Student: The target is a DUF2314 domain-containing protein from Variovorax paradoxus.

Target sequence: MHFELDDGEALHEEAPETFYIPPREQRANLQPGQLAKLVFRIEHDETVDVERMWVIVEEVTATGYVGSLNSQPVSTDELQIGALVPFGPEHIIQIYDDE

Starting nanobody binder, numbered sequentially: QVQLVETGGGLVQAGGSLRLSCVASGGLSLISAVGWFRQAPGKERDFVAGITGVLGSTYYQDSVKGRFTISRDNAKNTVYLQMNSLKPEDTAVYYCKAILANYPGGDGIEVVWGRGTLVTVSS

The two are predicted to dock like this:
């Protein structure tokens, strides 16, 4: 099972008036327990599916984050809730606001 | 369905200790993170401490660092908050909150709150 994360900053730069992401200051300063939405490109069989899924920040690293998948993919069962996902501020398209 | 029940609250003198428990019916395996929050009379509910579900990373509000410890016991489906060196400012109703794992087709974040347990710290 292979997946890649889309670069949300690149998506914003391509469509700045229609594809909105949180400011980099917010995306670069997440703490454990916060949730971020990422764009997964999931390769399986003969297809590639794109899913926007939530991860919970488990750990802040020198280069970004390690999250755990909090959404079960629709397109495959080979990637499961709890899977560890390395990511960076550039991959974040949304931050959960509890209030 | 996941339900959370807090226990362990009570009256304690300043400098004392209490241990709160948050028991998750339905088990911790459905829970991606657990946090403790507190609400003093007339105040908004404030974050206290949390623990992540996979790596078990812990995180604390600055005012409780070094005094409070969050931990979990997966065999008992329980998350604990050990509160030491209690101050009158710690008086509040303490709530646990869980972030649930989200099944296919869900695009939101599902959370569950417990009913709360009262902690009163007398001077």
């Amino acid at each position: 099972m292979h997946f890649e994360l889309d670069d949300g900053e690149a998506l914003h730069e391509e469509a700045p008036e229609t594809f909105y992401i949180p400011p980099r200051e917010q995306r670069a300063n997440l703490q454990p327990g916060q949730l971020a939405k990422l764009v997964f490109r999931i390769e399986h069989d003969e297809t590639v599916d794109v899913e926007r899924m939530w991860v919970i920040v488990e750990e802040v690293t020198a280069t970004g984050y390690v999250g755990s998948l909090n959404s079960q993919p629709v397109s495959t069962d080979e990637l499961q809730i709890g899977a560890l996902v390395p990511f960076g501020p550039e991959h974040i398209i949304q931050i959960y606001d509890d209030e | 369905q996941v339900q959370l029940v807090e226990t362990g609250g009570g009256l304690v003198q300043a400098g004392g200790s209490l241990r709160l428990s948050c028991v998750a019916s339905g088990g911790l395996s459905l829970i991606s993170a657990v946090g403790w929050f507190r609400q003093a009379p007339g105040k908004e509910r404030d974050f206290v401490a949390g623990i992540t579900g996979v790596l078990g990373s812990t995180y604390y509000q600055d005012s409780v660092k070094g005094r409070f410890t969050i931990s979990r016991d997966n065999a008992k489906n329980t998350v604990y908050l050990q509160m030491n060196s209690l101050k009158p400012e710690d008086t509040a109703v303490y709530y646990c909150k869980a972030i649930l794992a989200n099944y296919p087709g869900g695009d939101g974040i599902e959370v569950v709150w417990g009913r709360g347990t009262l902690v009163t710290v007398s001077s």

All structures and binding effects discussed here are predicted rather than measured.

The first variant has tryptophan in place of the binder's Thr52, a CDR2 residue that rests against the target's Glu58 and hydrogen-bonds to it. Is binding gained or reduced?

Tutor: Greatly reduced, in the prediction. Tryptophan reaches the target's Pro32, Gly33, Ile56 and Val57 backbone, but the Glu58 hydrogen bond disappears and the binder's Val54 loses some packing. The large ring probably displaces the loop.

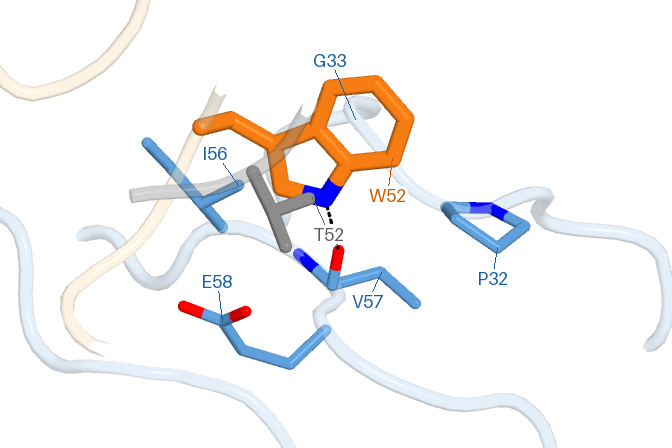
Tryptophan (orange) in place of Thr52 (gray), with the target's Pro32, Ile56 and Glu58 in blue. Here and below, any dashes link polar atoms that lie close in one sampled model; only those that persist from model to model count as bonds in the text.

Student: In CDR3, Lys97 forms a salt bridge with the target's Asp98, Asn102 pairs backbones with its Asn70 and Gln72, and Tyr103 and Gly105 make little contact. Does putting arginine in place of Lys97, valine in place of Asn102, lysine in place of Tyr103 and asparagine in place of Gly105 weaken the interaction?

Tutor: No, the predicted interaction is essentially unaffected, so the starting design stays. Arginine preserves the salt bridge, and valine keeps the backbone bonds while touching the target's Ser71, which may explain the tolerance.

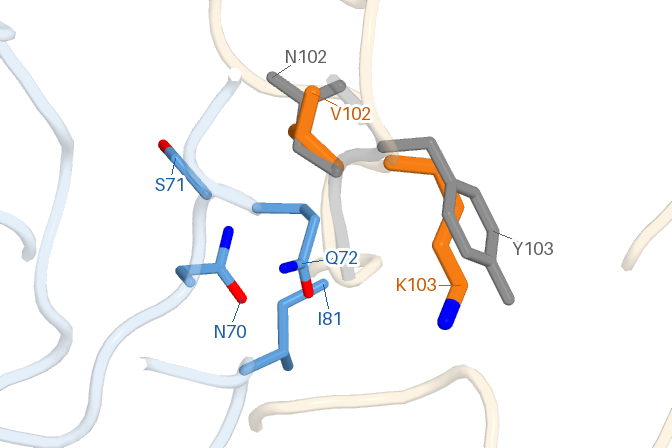
Valine in place of Asn102 and lysine in place of Tyr103, with the target's Asn70, Ser71 and Gln72.

Student: The binder's Leu55 and Ser57 hydrogen-bond to the target's Glu58, Tyr59 lies against its Pro32 and Gly33, and Asp107 bonds to its Lys37 and Trp54. With phenylalanine in place of both Leu55 and Tyr59, glycine in place of Ser57 and glutamate in place of Asp107, does the nanobody bind more or less avidly?

Tutor: Less avidly, the prediction suggests. Phe59 keeps its packing, but binder positions 55, 57 and 107 all disengage. Losing hydrogen bonds and the Lys37 salt bridge is the likely cost, though no replacement can be singled out.

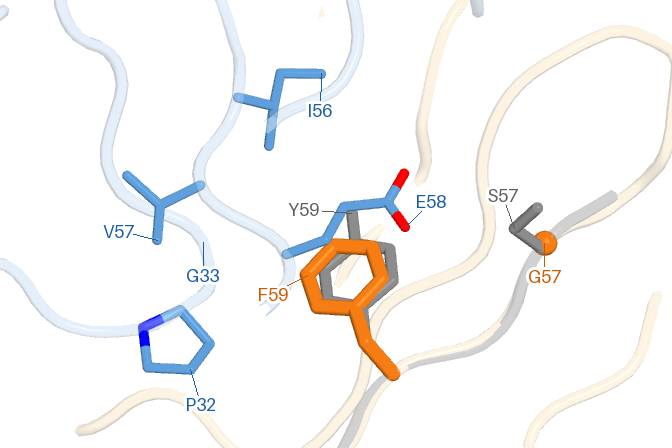
Phenylalanine in place of Tyr59 and glycine in place of Ser57 near the target's Pro32 and Glu58, with the old binder laid onto the new pose.

Student: The binder's Ile99 sits against the target's Leu35 and Ile56. Is binding gained or reduced with phenylalanine in place of Ile99 and alanine in place of Gly105, which has no steady partner?

Tutor: Neither; computed binding is about unchanged, and the variant is not kept. Phenylalanine meets the target's Leu35 and Tyr96, and alanine its Gln72. One hydrophobic contact seems to substitute for another.

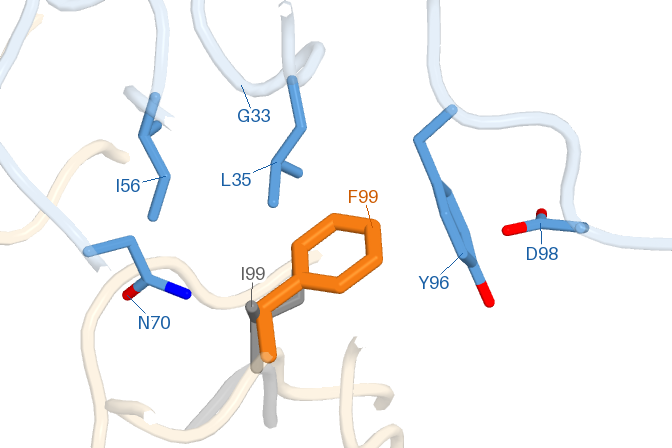
Phenylalanine in place of Ile99, with the target's Leu35, Ile56 and Tyr96.

Student: The binder's Leu55, Leu100 and Asp107 bond to the target's Glu58, Asn70 and Lys37 respectively, while Ile109 nestles among its Leu35, Trp54 and Tyr96. Do serine in place of Leu55, aspartate in place of Leu100, tyrosine in place of Asp107 and leucine in place of Ile109 weaken the interaction?

Tutor: Yes, the predicted interaction weakens sharply. No reliable binding arrangement emerges, so there are no new contacts to explain the result.

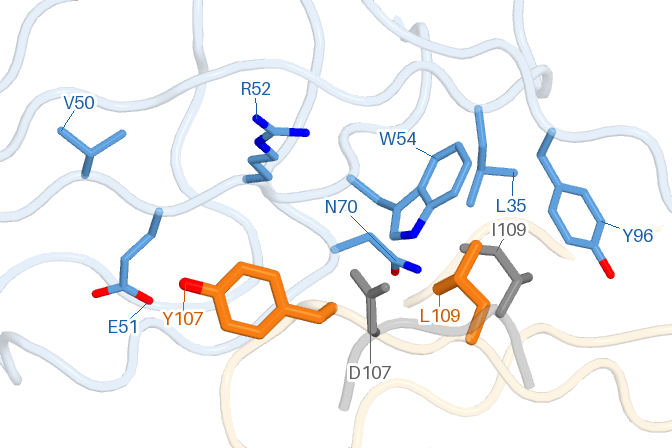
Leucine in place of Ile109 and tyrosine in place of Asp107, with the target's Leu35, Arg52 and Trp54.

Student: Ser32 in CDR1 touches the target's Ile56 and Asn70, Leu55 its Glu58 and Leu84, and Ala101 its Ile81, while Gly105 is free. With isoleucine in place of Ser32, lysine in place of Leu55, aspartate in place of Ala101 and tryptophan in place of Gly105, does the nanobody bind more or less avidly?

Tutor: Far less avidly, by prediction, and its placement becomes uncertain. Charges beside hydrophobic target residues could be unfavorable, but that is conjecture.

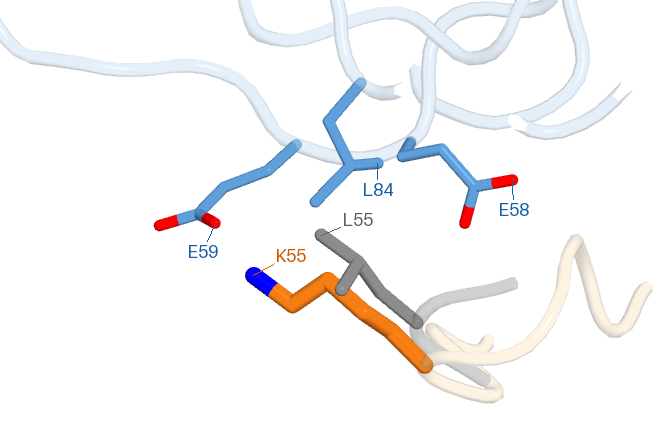
Lysine in place of Leu55 near the target's Glu58, Glu59 and Leu84, with the variant laid onto the earlier design's pose.

Student: The binder's Thr52 bonds to the target's Glu58, which Gly53 only grazes. Is binding gained or reduced with glutamine in place of Thr52 and serine in place of Gly53?

Tutor: Reduced, as modelled. Glutamine bonds to the target's Ser68 instead, serine finds no steady partner, and the binder's Val54 loses its backbone bond to Glu58. The loop appears to slip from its seat.

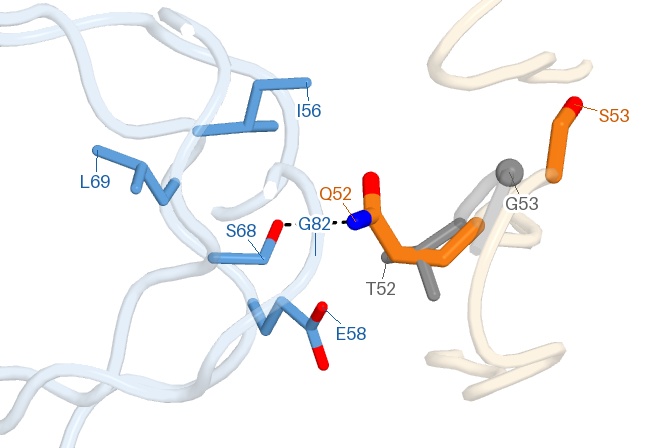
Glutamine in place of Thr52 and serine in place of Gly53 near the target's Glu58 and Ser68, with the old binder laid onto the new pose.

Student: Does serine in place of Ile99 alone, at the contact with the target's Leu35 and Ile56, weaken the interaction?

Tutor: Yes, it weakens the predicted interaction. Serine only brushes Ile56 and no longer covers Leu35. Since phenylalanine is tolerated here, this patch probably needs hydrophobic bulk.

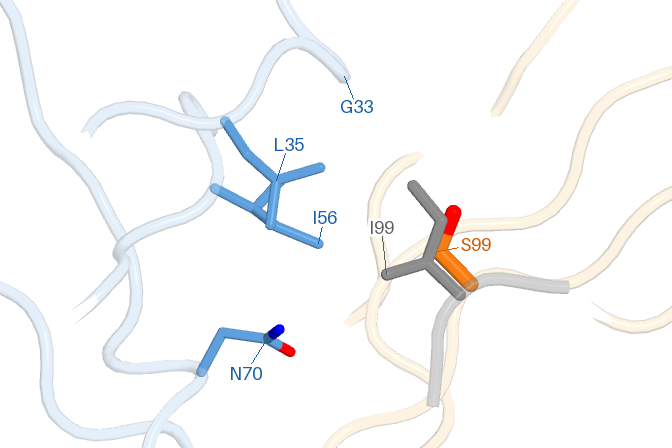
Serine in place of Ile99, with the target's Leu35 and Ile56.

Student: The binder's Leu55 meets the target's Glu58 and Leu84, and Asn102 its Asn70 and Gln72; Gly105 and Gly108 hardly engage. With valine in place of Leu55, glycine in place of Asn102, asparagine in place of Gly105 and aspartate in place of Gly108, does the nanobody bind more or less avidly?

Tutor: Less avidly, it seems from the prediction. Valine keeps leucine's contacts and adds the target's Glu59, but glycine loses the backbone bond to Gln72. A more flexible CDR3 may contribute, though the replacements cannot be separated.

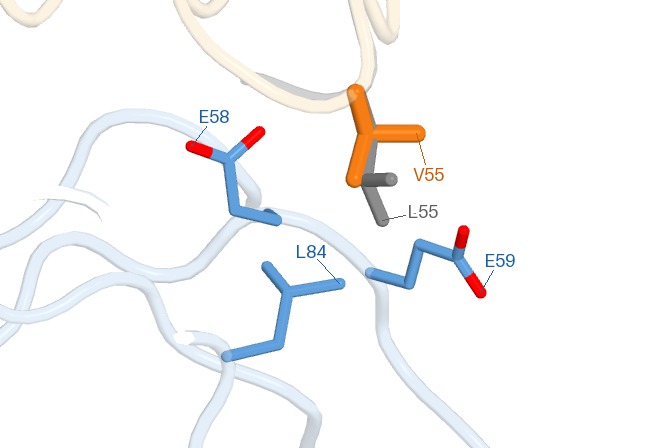
Valine in place of Leu55, with the target's Glu58, Glu59 and Leu84.

Student: The binder's Ser57 bonds to the target's Glu58 backbone and Leu100 to its Asn70, while Tyr103 skims its Gln72 and Gly105 is free. Is binding gained or reduced with glutamate in place of Ser57, phenylalanine in place of Leu100, leucine in place of Tyr103 and asparagine in place of Gly105?

Tutor: Predicted binding is reduced. Both hydrogen bonds go, and the new glutamate lies near the target's Glu59, where like charges probably repel. Asparagine's new contact with the target's Val74 apparently cannot compensate.

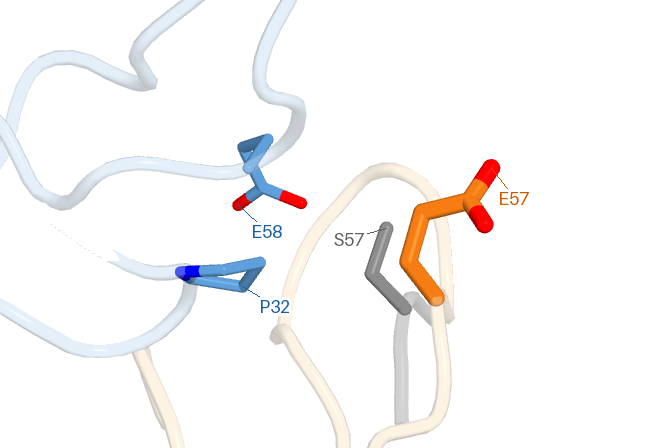
Glutamate in place of Ser57, with the target's Pro32 and Glu58.

Student: The binder's Ser32 touches the target's Ile56 and hydrogen-bonds to its Asn70, and Ile109 meets its Leu35, Trp54 and Tyr96. Do tyrosine in place of Ser32 and leucine in place of Ile109 weaken the interaction?

Tutor: Yes, the computed interaction weakens. Leucine retains isoleucine's partners, whereas tyrosine holds neither of serine's. Position 32 is therefore the likelier cause, perhaps because a ring cannot fit where the small serine does.

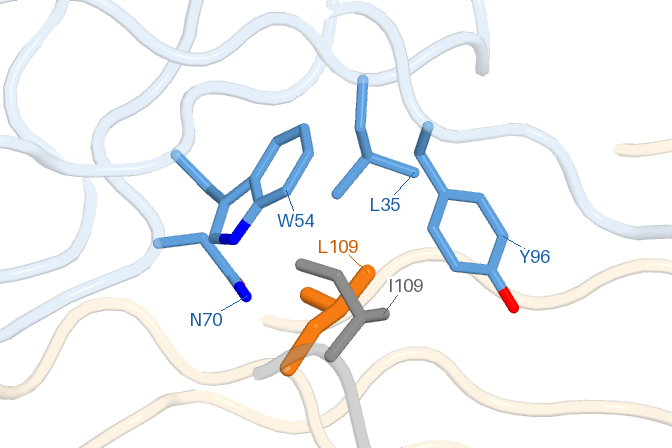
Leucine in place of Ile109, with the target's Leu35, Trp54 and Tyr96.

Student: The binder's Thr52 and Leu55 hold the target's Glu58, while Tyr103 and Gly108 graze its Gln72 and Trp54. With lysine in place of Thr52, histidine in place of Leu55, asparagine in place of Tyr103 and phenylalanine in place of Gly108, does the nanobody bind more or less avidly?

Tutor: Much less avidly, according to the prediction. The complex is too uncertain for contacts to explain why, but a positive charge offered to Glu58 is evidently no guarantee of a fit.

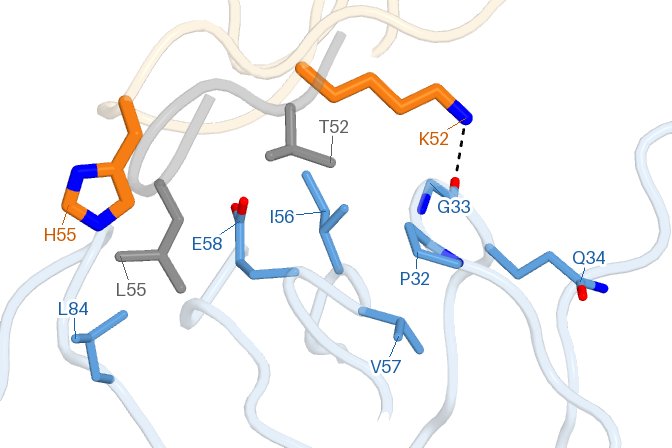
Lysine in place of Thr52 and histidine in place of Leu55, with the target's Ile56, Glu58 and Leu84.

Student: Is binding gained or reduced with just asparagine in place of Ile109, which rests on the target's Leu35, Trp54 and Tyr96?

Tutor: Reduced, in the model. Asparagine gains a hydrogen bond to the target's Asn70 but loses Tyr96, and the binder's Val54 loses its bond to the target's Glu58. A polar amide probably suits this hydrophobic patch poorly.

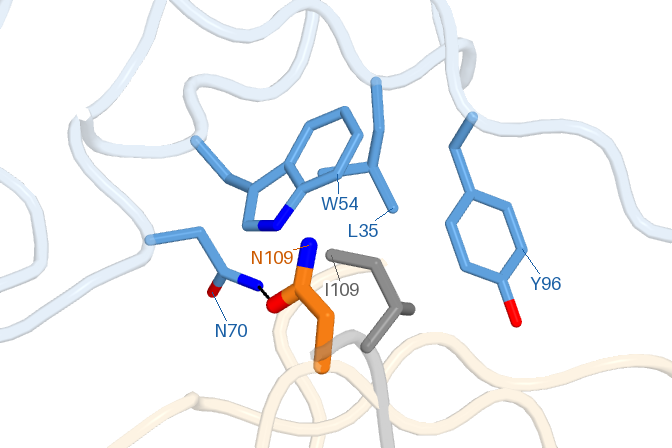
Asparagine in place of Ile109, with the target's Leu35, Trp54, Asn70 and Tyr96.

Student: Still on the starting design, does threonine in place of Ser57, which hydrogen-bonds to the target's Glu58 backbone, weaken the interaction?

Tutor: No, the predicted interaction tightens, making this the best design so far. Threonine keeps the hydrogen bond and also presses against the target's Pro32. Its extra methyl group likely adds packing while the hydroxyl stays in position.

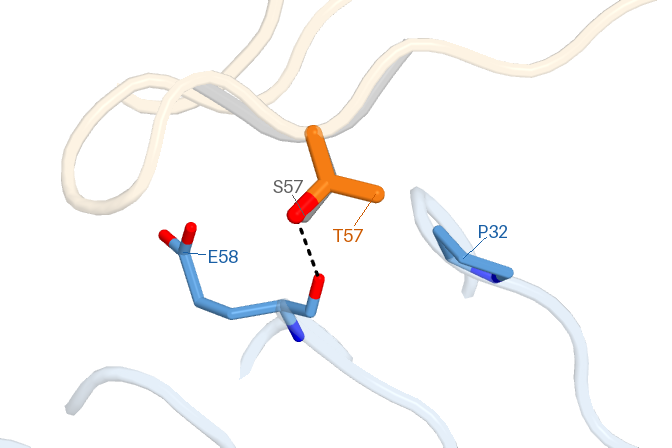
Threonine in place of Ser57, with the target's Pro32 and Glu58.

Student: With Thr57 carried forward, the binder's Thr52 still bonds to the target's Glu58. With leucine in place of Thr52, does the nanobody bind more or less avidly?

Tutor: Far less avidly, the prediction indicates. Leucine touches Glu58, but its side chain cannot hydrogen-bond, and the binder's Val54 and Leu55 lose their backbone bonds to that residue too. Threonine's small size and hydroxyl seem to organize the loop, consistent with every variant at this position.

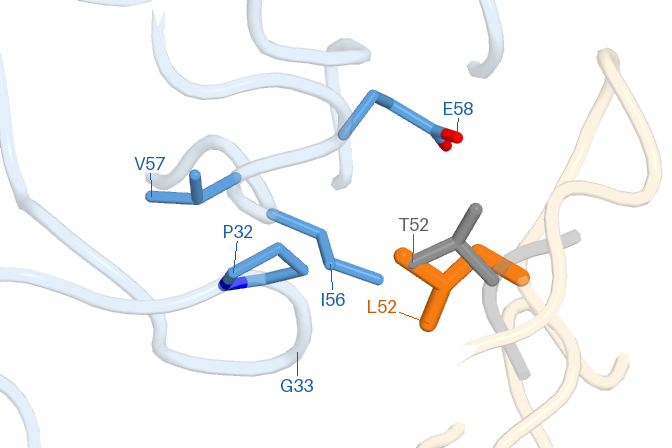
Leucine in place of Thr52, with the target's Ile56, Val57 and Glu58.

Student: The binder's Ala33 and Gly53 only brush the target's Ile56 and Glu58 respectively. Is binding gained or reduced with tyrosine in place of Ala33 and methionine in place of Gly53?

Tutor: Gained, as computed, and this becomes the best design so far. Tyrosine lies against the target's Gly33, while methionine makes little contact. The binder's Tyr59 trades the target's Gly33 for Gln31, Thr52 reaches its Pro32, and Val111 its Tyr96. Broader packing may explain the gain, but neither replacement is tested alone.

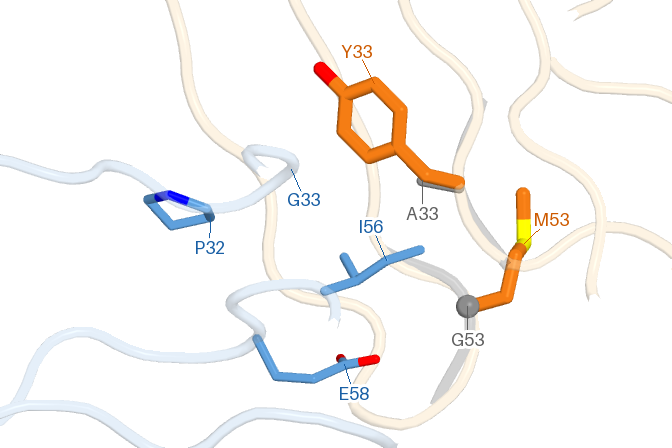
Tyrosine in place of Ala33 and methionine in place of Gly53, with the target's Gly33, Ile56 and Glu58.

Student: In that design, the binder's Ile31 and Pro104 have no steady partners, Gly108 grazes the target's Trp54, and Ile109 covers its Leu35, Trp54 and Tyr96. Do valine in place of both Ile31 and Ile109, tyrosine in place of Pro104 and serine in place of Gly108 weaken the interaction?

Tutor: No, the modelled interaction tightens, and all four are carried forward. Val109 keeps the same hydrophobic partners, and the other new residues hardly touch the target. The binder's Asp107 gains packing against the target's Lys37, while Val54 loses some against its Glu58. These contacts do not clearly explain the improvement.

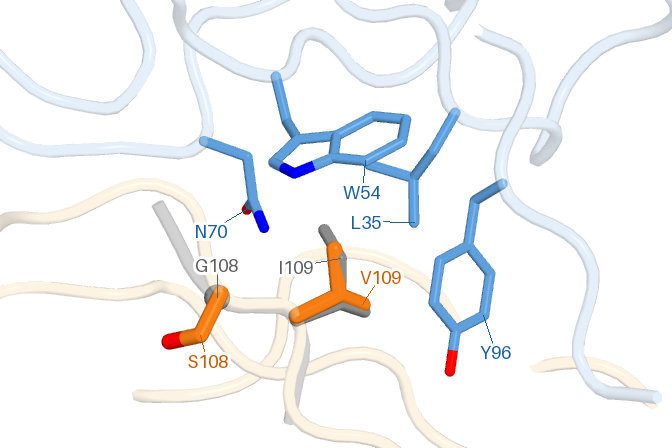
Valine in place of Ile109 and serine in place of Gly108, with the target's Leu35, Trp54 and Tyr96.

Student: The binder's Tyr59 now lies against the target's Gln31 and Pro32 and hydrogen-bonds to Gln31. With serine in place of Tyr59, does the nanobody bind more or less avidly?

Tutor: Apparently neither; predicted binding looks unchanged, and tyrosine stays. Serine scarcely reaches Pro32, which suggests that the tyrosine's contacts are dispensable in this design.

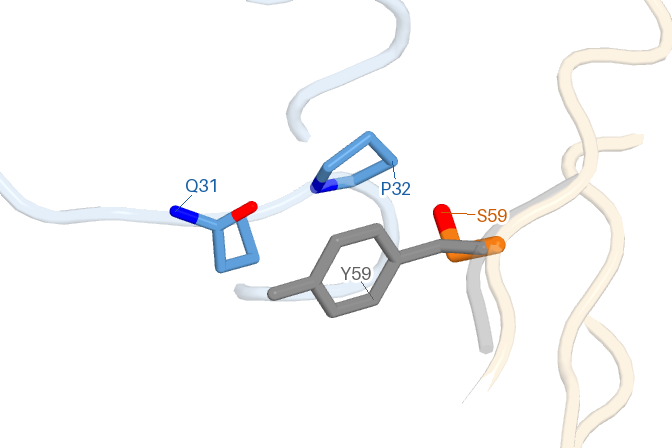
Serine in place of Tyr59, with the target's Gln31 and Pro32.

Student: Which design is best overall?

Tutor: The one carrying Val31, Tyr33, Met53, Thr57, Tyr104, Ser108 and Val109. It is predicted to bind far better than the starting design, with a confidently modelled interface.

Its sequence: QVQLVETGGGLVQAGGSLRLSCVASGGLSLVSYVGWFRQAPGKERDFVAGITMVLGTTYYQDSVKGRFTISRDNAKNTVYLQMNSLKPEDTAVYYCKAILANYYGGDSVEVVWGRGTLVTVSS

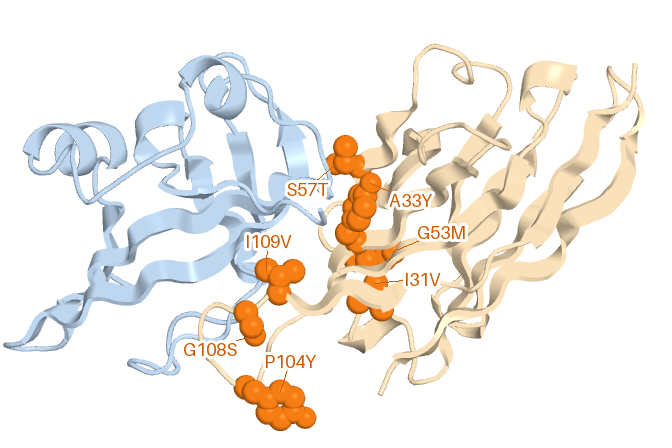
The whole final complex, with the target pale blue, the binder pale orange and side chains that differ from the start as orange spheres.

Student: What does this target want from a binder?

Tutor: The predictions favor a CDR2 that surrounds the target's Glu58 with hydrogen bonds, from Thr52, the backbones of Val54 and Leu55, and Thr57, which also packs against the target's Pro32. In CDR3 they favor hydrophobic side chains over the target's Leu35, Trp54, Ile56 and Tyr96: isoleucine or phenylalanine at 99, and isoleucine or valine at 109.

The favored designs also keep a small, polar Ser32, a positive residue at 97 facing the target's Asp98, Asp107 facing its Lys37, and CDR3 backbone bonds to its Asn70 and Gln72. The binder's Tyr33 and Met53 are favored as a pair, while position 59 appears tolerant.

The predictions argue against larger residues at binder position 52 and polar ones at 99 or 109. Less certainly, because those replacements come with others, they disfavor bulk at 32, a negative charge at 57 and giving up Asp107.